Designing a minibinder for a Xenopus laevis GIY-YIG domain-containing protein

The surface covered by the binder lies near the C-terminal end of the target, a GIY-YIG domain-containing protein from Xenopus laevis. It consists of helical segments and the loop between them. The binder is a 66-residue minibinder with two helices. All structures here are computed, so every effect on binding is a prediction rather than a measurement.

Target sequence: MFCYTRGRTLKDTLCPSDSQEKKEYRFMGKPKKGTFPCLNCICCASIVKGNTVSHPTKGTQIKLRHYTTCESKFVVYCLKCPCGLAYIGQTIRAVKDRIKEHRGNIRNFKMGTASDTSVSRHFHAEGHNVSQLKWLVLEQIKMPNRGGDMRKTLAQKEAYWIRKMNTMAPIGMNDHWSIIPFLGY

Starting binder sequence: QSRREEFDILEWFLEQLREQFRRELEEIYRRRREGDREHIREAFRIFERHLRLTYALRRRMRELRQ

Co-folded model of the target and the binder:
Amino acid sequence: MFCYTRGRTLKDTLCPSDSQEKKEYRFMGKPKKGTFPCLNCICCASIVKGNTVSHPTKGTQIKLRHYTTCESKFVVYCLKCPCGLAYIGQTIRAVKDRIKEHRGNIRNFKMGTASDTSVSRHFHAEGHNVSQLKWLVLEQIKMPNRGGDMRKTLAQKEAYWIRKMNTMAPIGMNDHWSIIPFLGY
Amino acid sequence: QSRREEFDILEWFLEQLREQFRRELEEIYRRRREGDREHIREAFRIFERHLRLTYALRRRMRELRQ
């Protein structure tokens, strides 16, 4: 006698705030969160899909709160290598342009040159192929309520993510940090 | 970000700054043993930067306590 039970789990969705979630609301479904392909660039295939990101060492799931694509600007992004290390960066440009730069630095790595970055050096040292680079967007900055410098805010968010995800070398691939965004200028 | 979160990340930066300084000093001592003529000039830059950044961090942390 077979006994097989399969059920659908109803998700309990709280009411979103009116001002922030209107752009992400879809008439016929839940708002999409995470990083989605633009379907028009070489970076699409390397996206880490899903509405969460795993902490690189703890394994805990961190909920992503933004709908983003390869074309999203003013973002904090994450790179992942096959050995499980993470790198966190930020960009004011379309994230695909920054990811292409990372890919180029890996492909054209030469020690002591402009292509020698913390990520490209790690890929070279470990023998990782550029096709193994995966990426996602962690956070997108929106216009601050009180105004302010979006570049400063973005740099601050980058620092909080580096600490939160513990991505400084040797545990991750980050090798630079700056306190300037926190000093009032 | 709350005052507590900002204080916490400034403490984290202070830890990162101390670790970076330790590694930079080890590198300066290595260069000295190898006869690198630039080690003194580099040591001055590292020391000045460390002092300046440490002061800035501690000043900001004191401001957040008030």

Each round applies one or more substitutions to the reference, the best design so far. Substitutions always refer to the binder.

What does R60K, in helix 2, do to the starting design? It is predicted to stabilize the complex and becomes the reference. Lysine keeps the positive charge and, like arginine, only grazes target F182 and L183. Elsewhere, binder F13 loses its contact with target A159. These contacts do not explain the gain.

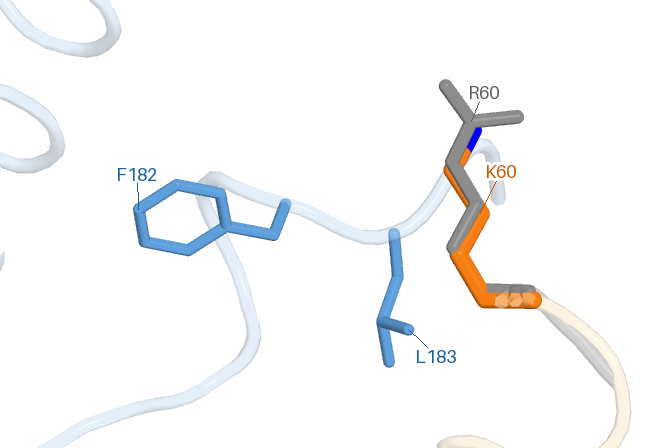
R60K beside target F182 and L183, with the old side chain in gray, the new one in orange and target residues in blue. The close-ups each come from a single predicted structure, whose polar contacts are dashed; the text follows the consensus of the predictions, so the two can differ.

How does I9N/Q16I/L53W fare? Strong destabilization is predicted, with no reliable placement of the binder, so the reference stays. In the reference, binder I9 lies against target Y160, R163 and F182, while Q16 meets target W177 and L53 meets target I179. A polar asparagine among aromatic rings or a bulky tryptophan at 53 could be costly, but neither is tested alone.

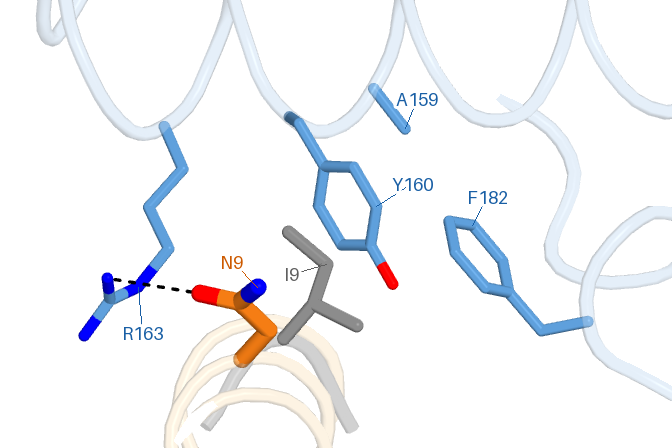
I9N with target A159, Y160, R163 and F182.

What follows from E6Q/L10R/L17Y/A56E? The set is predicted to destabilize the complex and is dropped. The binder shifts, and Q6 only brushes target Q156. Position 10 trades packing on target F182 for a hydrogen bond to the L183 backbone, position 17 moves from target W177 to H176, and position 56 leaves target L183 to skim I180. Binder F13 and Q16 also lose target W177. New contacts from binder I9 and F13 apparently fail to make up for the lost packing.

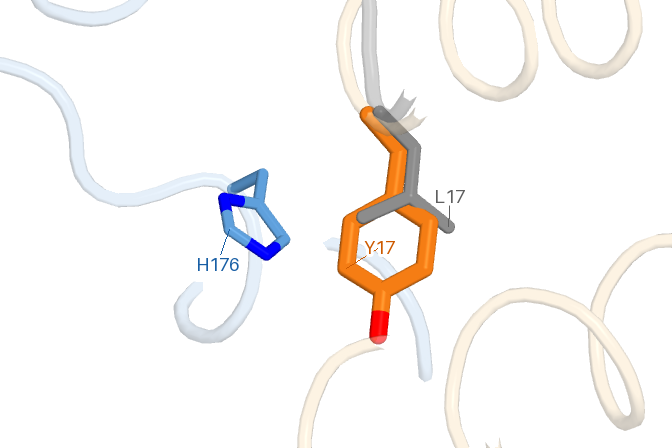
L17Y near target H176, with the old binder overlaid on the new pose.

What is the effect of E6Q/W12Y/A56M? The models predict a more stable complex, and all three substitutions enter the reference. In a shifted pose, binder Y12 keeps the tryptophan's contacts with target I162, R163 and M168, and adds packing and a hydrogen bond with N166. A ring with a polar tip plausibly suits this partly polar site. Binder Q6 now rests on target F182, and position 56 moves from target L183 to I179, so the credit cannot be assigned to tyrosine alone.

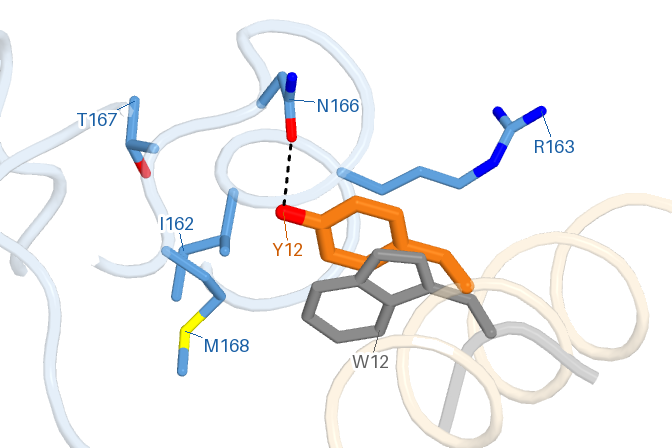
W12Y among target I162, R163, N166, T167 and M168.

What happens with Y12R alone? It is predicted to destabilize the complex severely and is rejected, with the binder's position left uncertain. Arginine can donate hydrogen bonds, but it lacks the aromatic ring that lay against target I162, R163, N166 and M168. It would also bring a positive charge near target R163. Either difference could account for the loss.

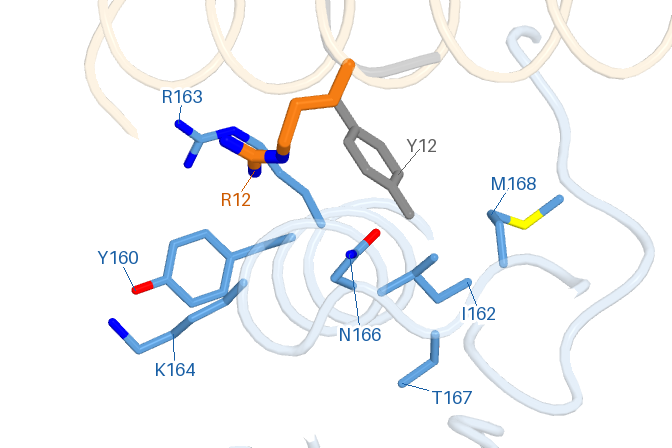
Y12R near target I162, R163, N166 and M168, with the variant overlaid on the earlier design's pose.

Where does Q1M/L10S/R49E/H50K lead? This combination is predicted to stabilize the complex and becomes the reference. At the binder's N-terminus, M1 still lies against target Q156 but loses glutamine's hydrogen bond to that residue's backbone. The small S10 gives up most of leucine's contact with target F182. In helix 2, two positions that had no lasting contact now engage, E49 with target W177 and K50 with target H176. Binder F13 leaves W177 and gains target I179 and F182. The wider helix 2 footprint and the reseated phenylalanine may both contribute.

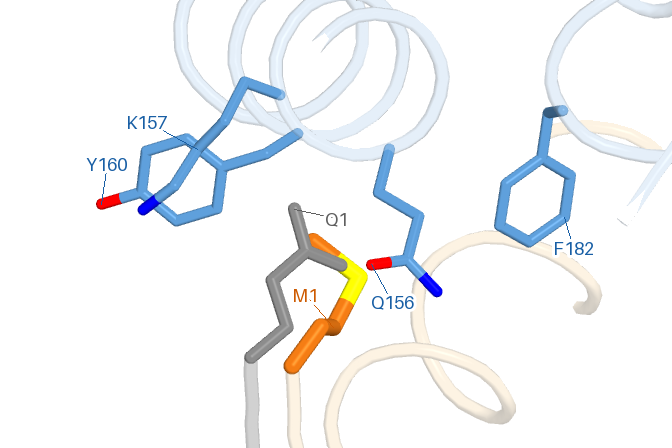
Q1M with target Q156, K157, Y160 and F182.

How does the complex respond to Q16M/I46L/L53T? A large loss of stability is predicted, and the variant is set aside. Binder M16 meets target M168 as glutamine did, while position 46 loses its faint contact with target H176. Position 53 moves from H176 to target I179, the pose shifts, and binder L17 and L57 both lose I179. The trouble may therefore lie in how the two helices share this hydrophobic residue.

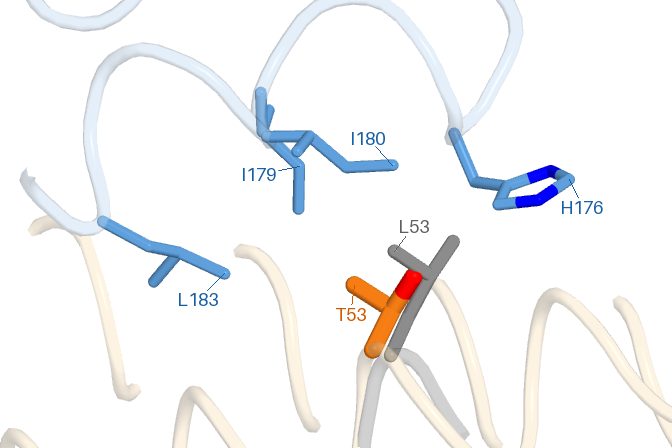
L53T with target H176, I179, I180 and L183.

What about Q6K/I46W/E49I/K50L? These substitutions are predicted to destabilize the complex greatly and are not kept. No dependable pose emerges. Binder Q6 and I46 had only marginal contacts, whereas E49 and K50 lay against target W177 and H176. Making this stretch of helix 2 more hydrophobic evidently need not help, although the responsible substitution is unknown.

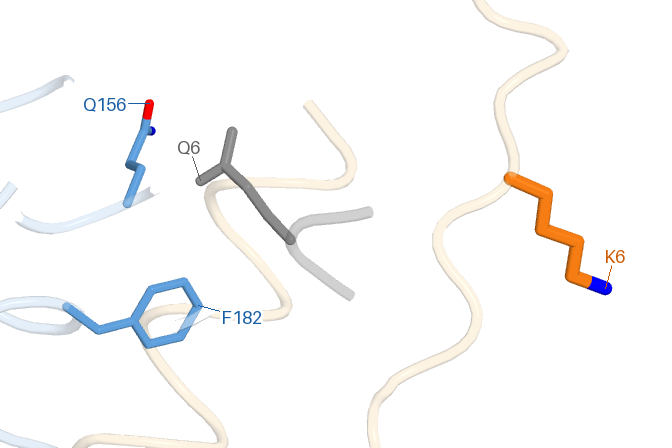
Q6K near target Q156 and F182, with the variant overlaid on the earlier design's pose.

What does L53T do by itself? It is predicted to destabilize the complex sharply, so leucine stays. The shorter, more polar threonine loses target H176 and only grazes I179. Across in helix 1, binder F13 loses target I179 and F182, and L17 loses I179, though a few contacts form nearer the binder's N-terminus. Position 53 seems to support the packing of both helices, and this substitution could be enough to explain the outcome of Q16M/I46L/L53T.

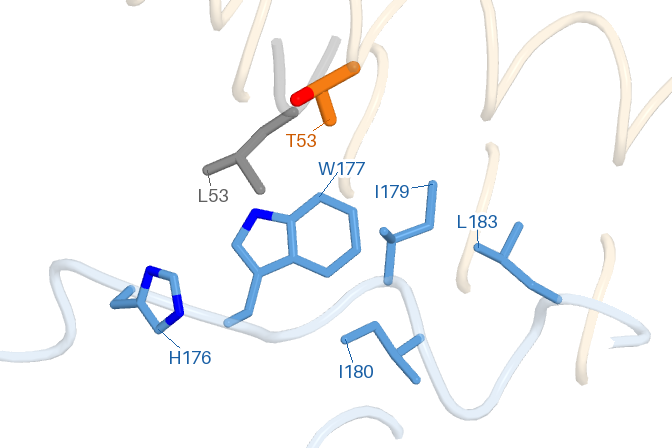
L53T among target H176, W177, I179, I180 and L183.

What comes of Y12I/F13Y/K60E? The prediction is a much less stable complex with no trustworthy pose, and the reference is unchanged. Isoleucine at 12 removes the ring and the hydroxyl from a residue that, in the reference, hydrogen-bonds to target N166 and the backbone of T167 and M168. Tyrosine at 13 adds a hydroxyl to a hydrophobic site made of target A159, I162, M168, I179 and F182. Glutamate at 60 reverses the charge beside target F182 and L183. Any of these could contribute.

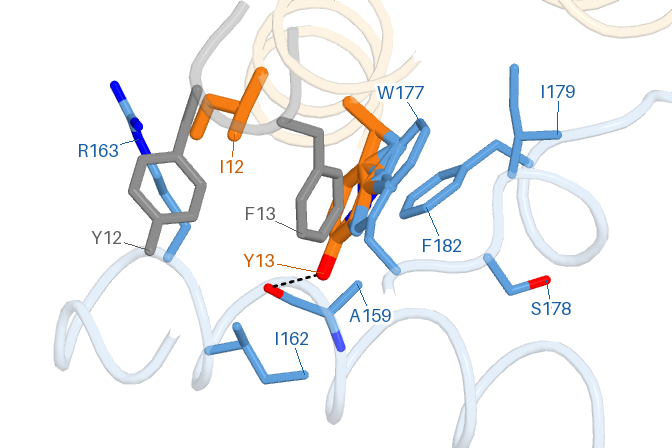
F13Y and Y12I with target A159, I162, R163, W177, I179 and F182.

How does R23Q/M56Q/L57I compare with the reference? Predicted stability is essentially unchanged, and the substitutions are not adopted. Binder Q23 keeps only a light touch on target P170, as does Q56 on target L183. I57 holds target I179 and L183 but loses F182, which binder Q6 picks up. Close packing at 23 and 56 appears dispensable here, and isoleucine seems an adequate hydrophobic stand-in at 57.

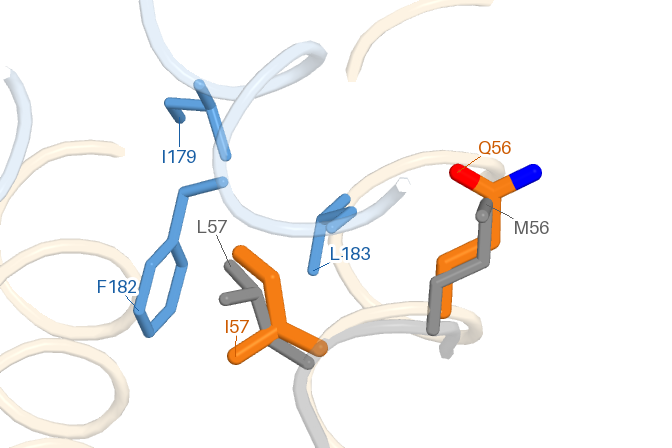
L57I and M56Q beside target I179, F182 and L183.

What results from F13N/L17K/E49F? The complex is predicted to be strongly destabilized, and the variant, which cannot be placed with confidence, is discarded. Binder F13 and L17 both covered target I179, and E49 lay on target W177. Putting an amide and a charge in place of two hydrophobic side chains is a likely cause, though the phenylalanine at 49 may also matter.

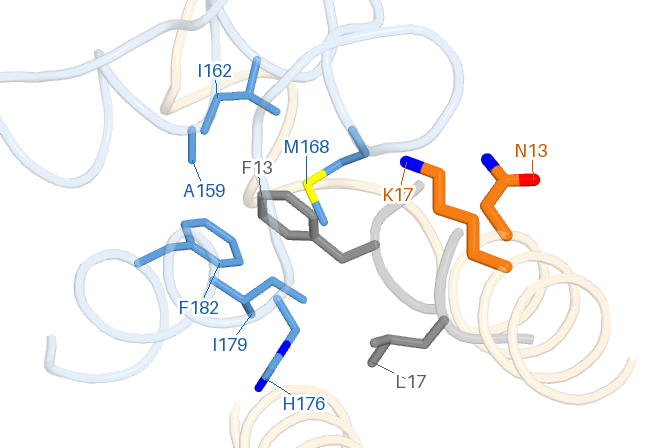
F13N and L17K near target A159, I162, M168, I179 and F182, with the variant overlaid on the earlier design's pose.

How does M1D/I9L/F13M/R23K turn out? It is predicted to destabilize the complex substantially and is not carried forward. Binder L9 and K23 keep their predecessors' partners, but D1 loses target Q156. M13 retains target A159, I179 and F182 while losing I162 and M168. Binder Y12 and Q20 also lose backbone hydrogen bonds to target M168 and A169, although K60 gains one to F182. A flexible methionine may fill the site less fully than a phenyl ring and loosen the hold on the target's loop.

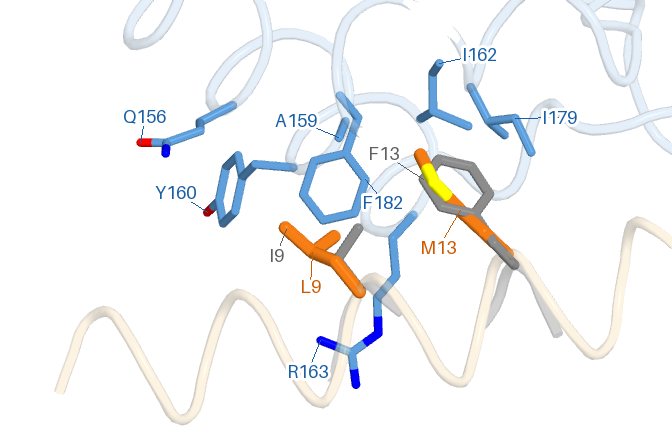
I9L and F13M with target A159, Y160, I162, R163, I179 and F182.

What does S10A/L53V/M56L bring? It is predicted to leave stability about where it was, so the reference stands. Binder A10 packs against target F182, L56 reaches target Y185 as well as L183, and E49 gains a hydrogen bond to target H176, all without a net benefit. V53 keeps H176 and adds target I179. Because valine is close to threonine in shape, threonine's polarity may matter more than its size, although the accompanying substitutions could be compensating.

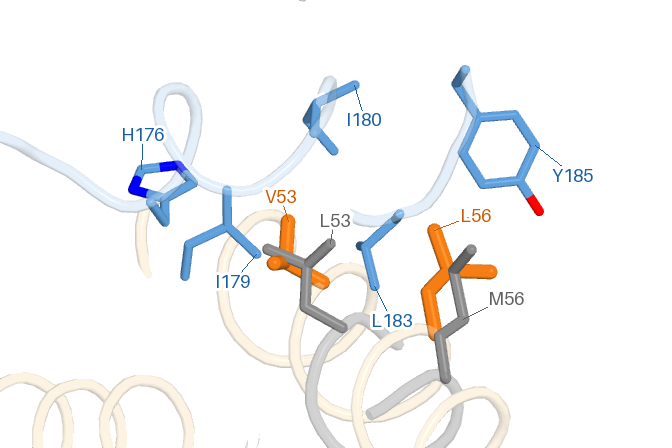
L53V and M56L with target H176, I179, I180, L183 and Y185.

What is the consequence of Q20K/E49L/L53F/L57F? Marked destabilization is predicted, no credible pose is found, and the set is rejected. The substitutions replace binder Q20, which hydrogen-bonded to the backbone of target A169, and E49, which rested on target W177. They also put two rings where leucines fitted against target H176, I179, F182 and L183. Crowding is a plausible but unconfirmed explanation.

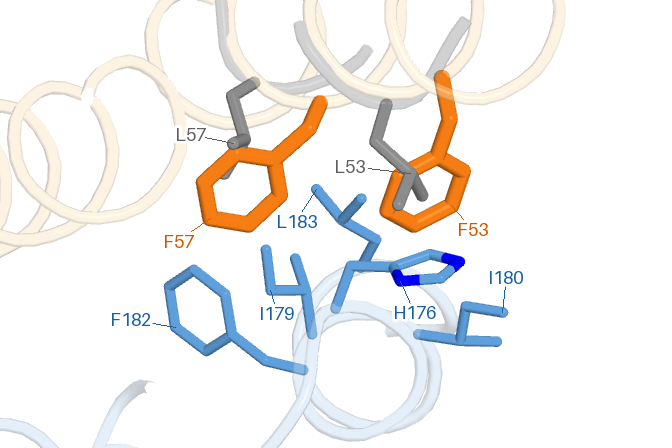
L57F and L53F near target H176, I179, F182 and L183, with the variant overlaid on the earlier design's pose.

How does Q16R/I46E/L53M perform? This variant is predicted to destabilize the complex heavily and is dropped. Binder R16 still meets target M168, E46 makes no lasting contact, and position 53 moves from target H176 to W177. Binder L17 loses target I179 and F13 loses F182, while Y12 loses its hydrogen bond to the M168 backbone. The resemblance to L53T suggests that being hydrophobic is not enough at 53, and that the side chain must also sit against H176.

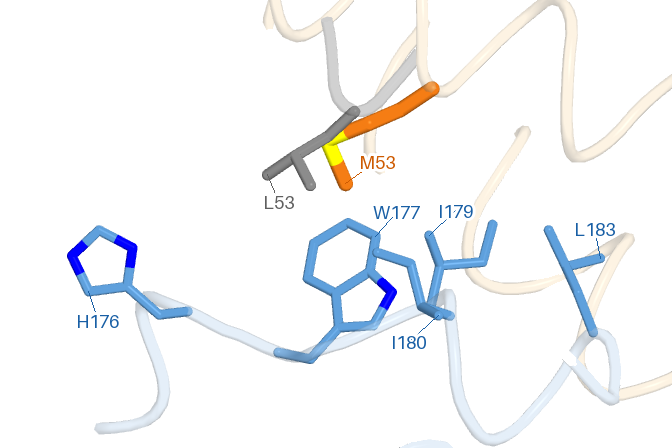
L53M among target H176, W177, I179, I180 and L183.

What happens with M1R/F13L/L53M? The models predict a far less stable complex without a settled pose, and the reference is retained. Binder M1 had touched target Q156 and L53 target H176. Leucine at 13 is hydrophobic but may be too small to span the site from target I162 to F182. Since L53M also appears in the previous round, F13L cannot be singled out.

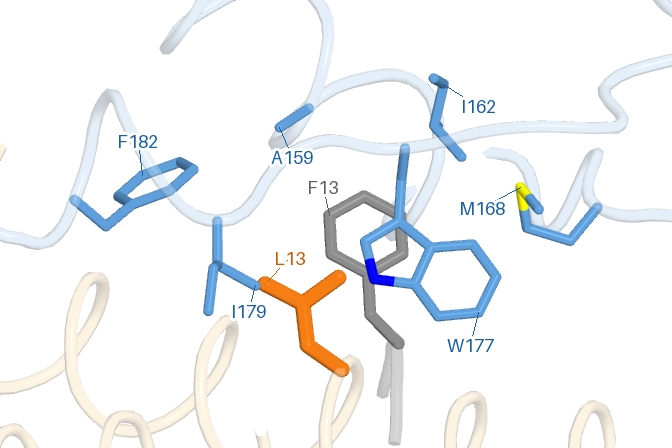
F13L with target A159, I162, M168, W177, I179 and F182.

The best design overall is the reference established by Q1M/L10S/R49E/H50K. Relative to the start it carries Q1M/E6Q/L10S/W12Y/R49E/H50K/A56M/R60K. It is predicted to form a much more stable complex, and its interface is modelled with confidence.

Final binder sequence: MSRREQFDISEYFLEQLREQFRRELEEIYRRRREGDREHIREAFRIFEEKLRLTYMLRRKMRELRQ

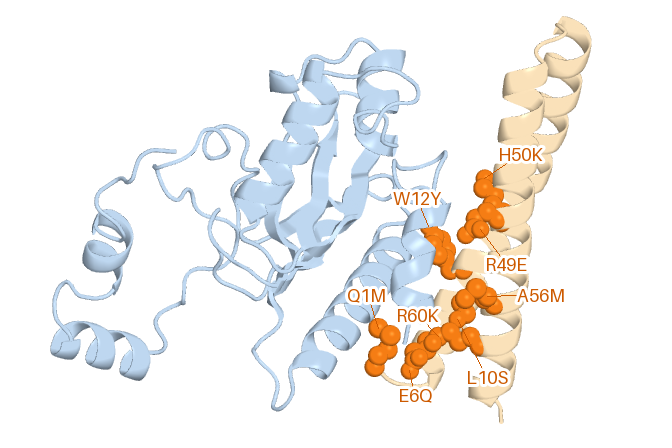
The whole final complex, with the target in pale blue, the binder in pale orange and the side chains that differ from the start as orange spheres.

On binder helix 1, the predictions favor tyrosine at 12, packing against target I162, R163 and M168 and hydrogen-bonding to N166 and the loop backbone. They favor phenylalanine at 13, spanning target A159, I162, M168, I179 and F182. Isoleucine at 9 covers target Y160 and its neighbors, leucine at 17 covers I179, and glutamine at 20 bonds to the A169 backbone.

On helix 2, they favor a branched, nonpolar side chain at 53 against target H176, either leucine or possibly valine, and leucine or isoleucine at 57 against target I179 and L183. The preferred design also has glutamate at 49 on target W177, lysine at 50 on H176 and lysine at 60 beside F182 and L183. Binder positions 10, 23 and 56 appear more forgiving.

The clearest things to avoid are arginine at 12 and threonine at 53, each predicted to be very costly by itself. The predictions also disfavor replacing F13, putting polar residues at 9 or 17, aromatic rings or methionine at 53, and hydrophobic residues at 49, though that evidence comes only from combined substitutions.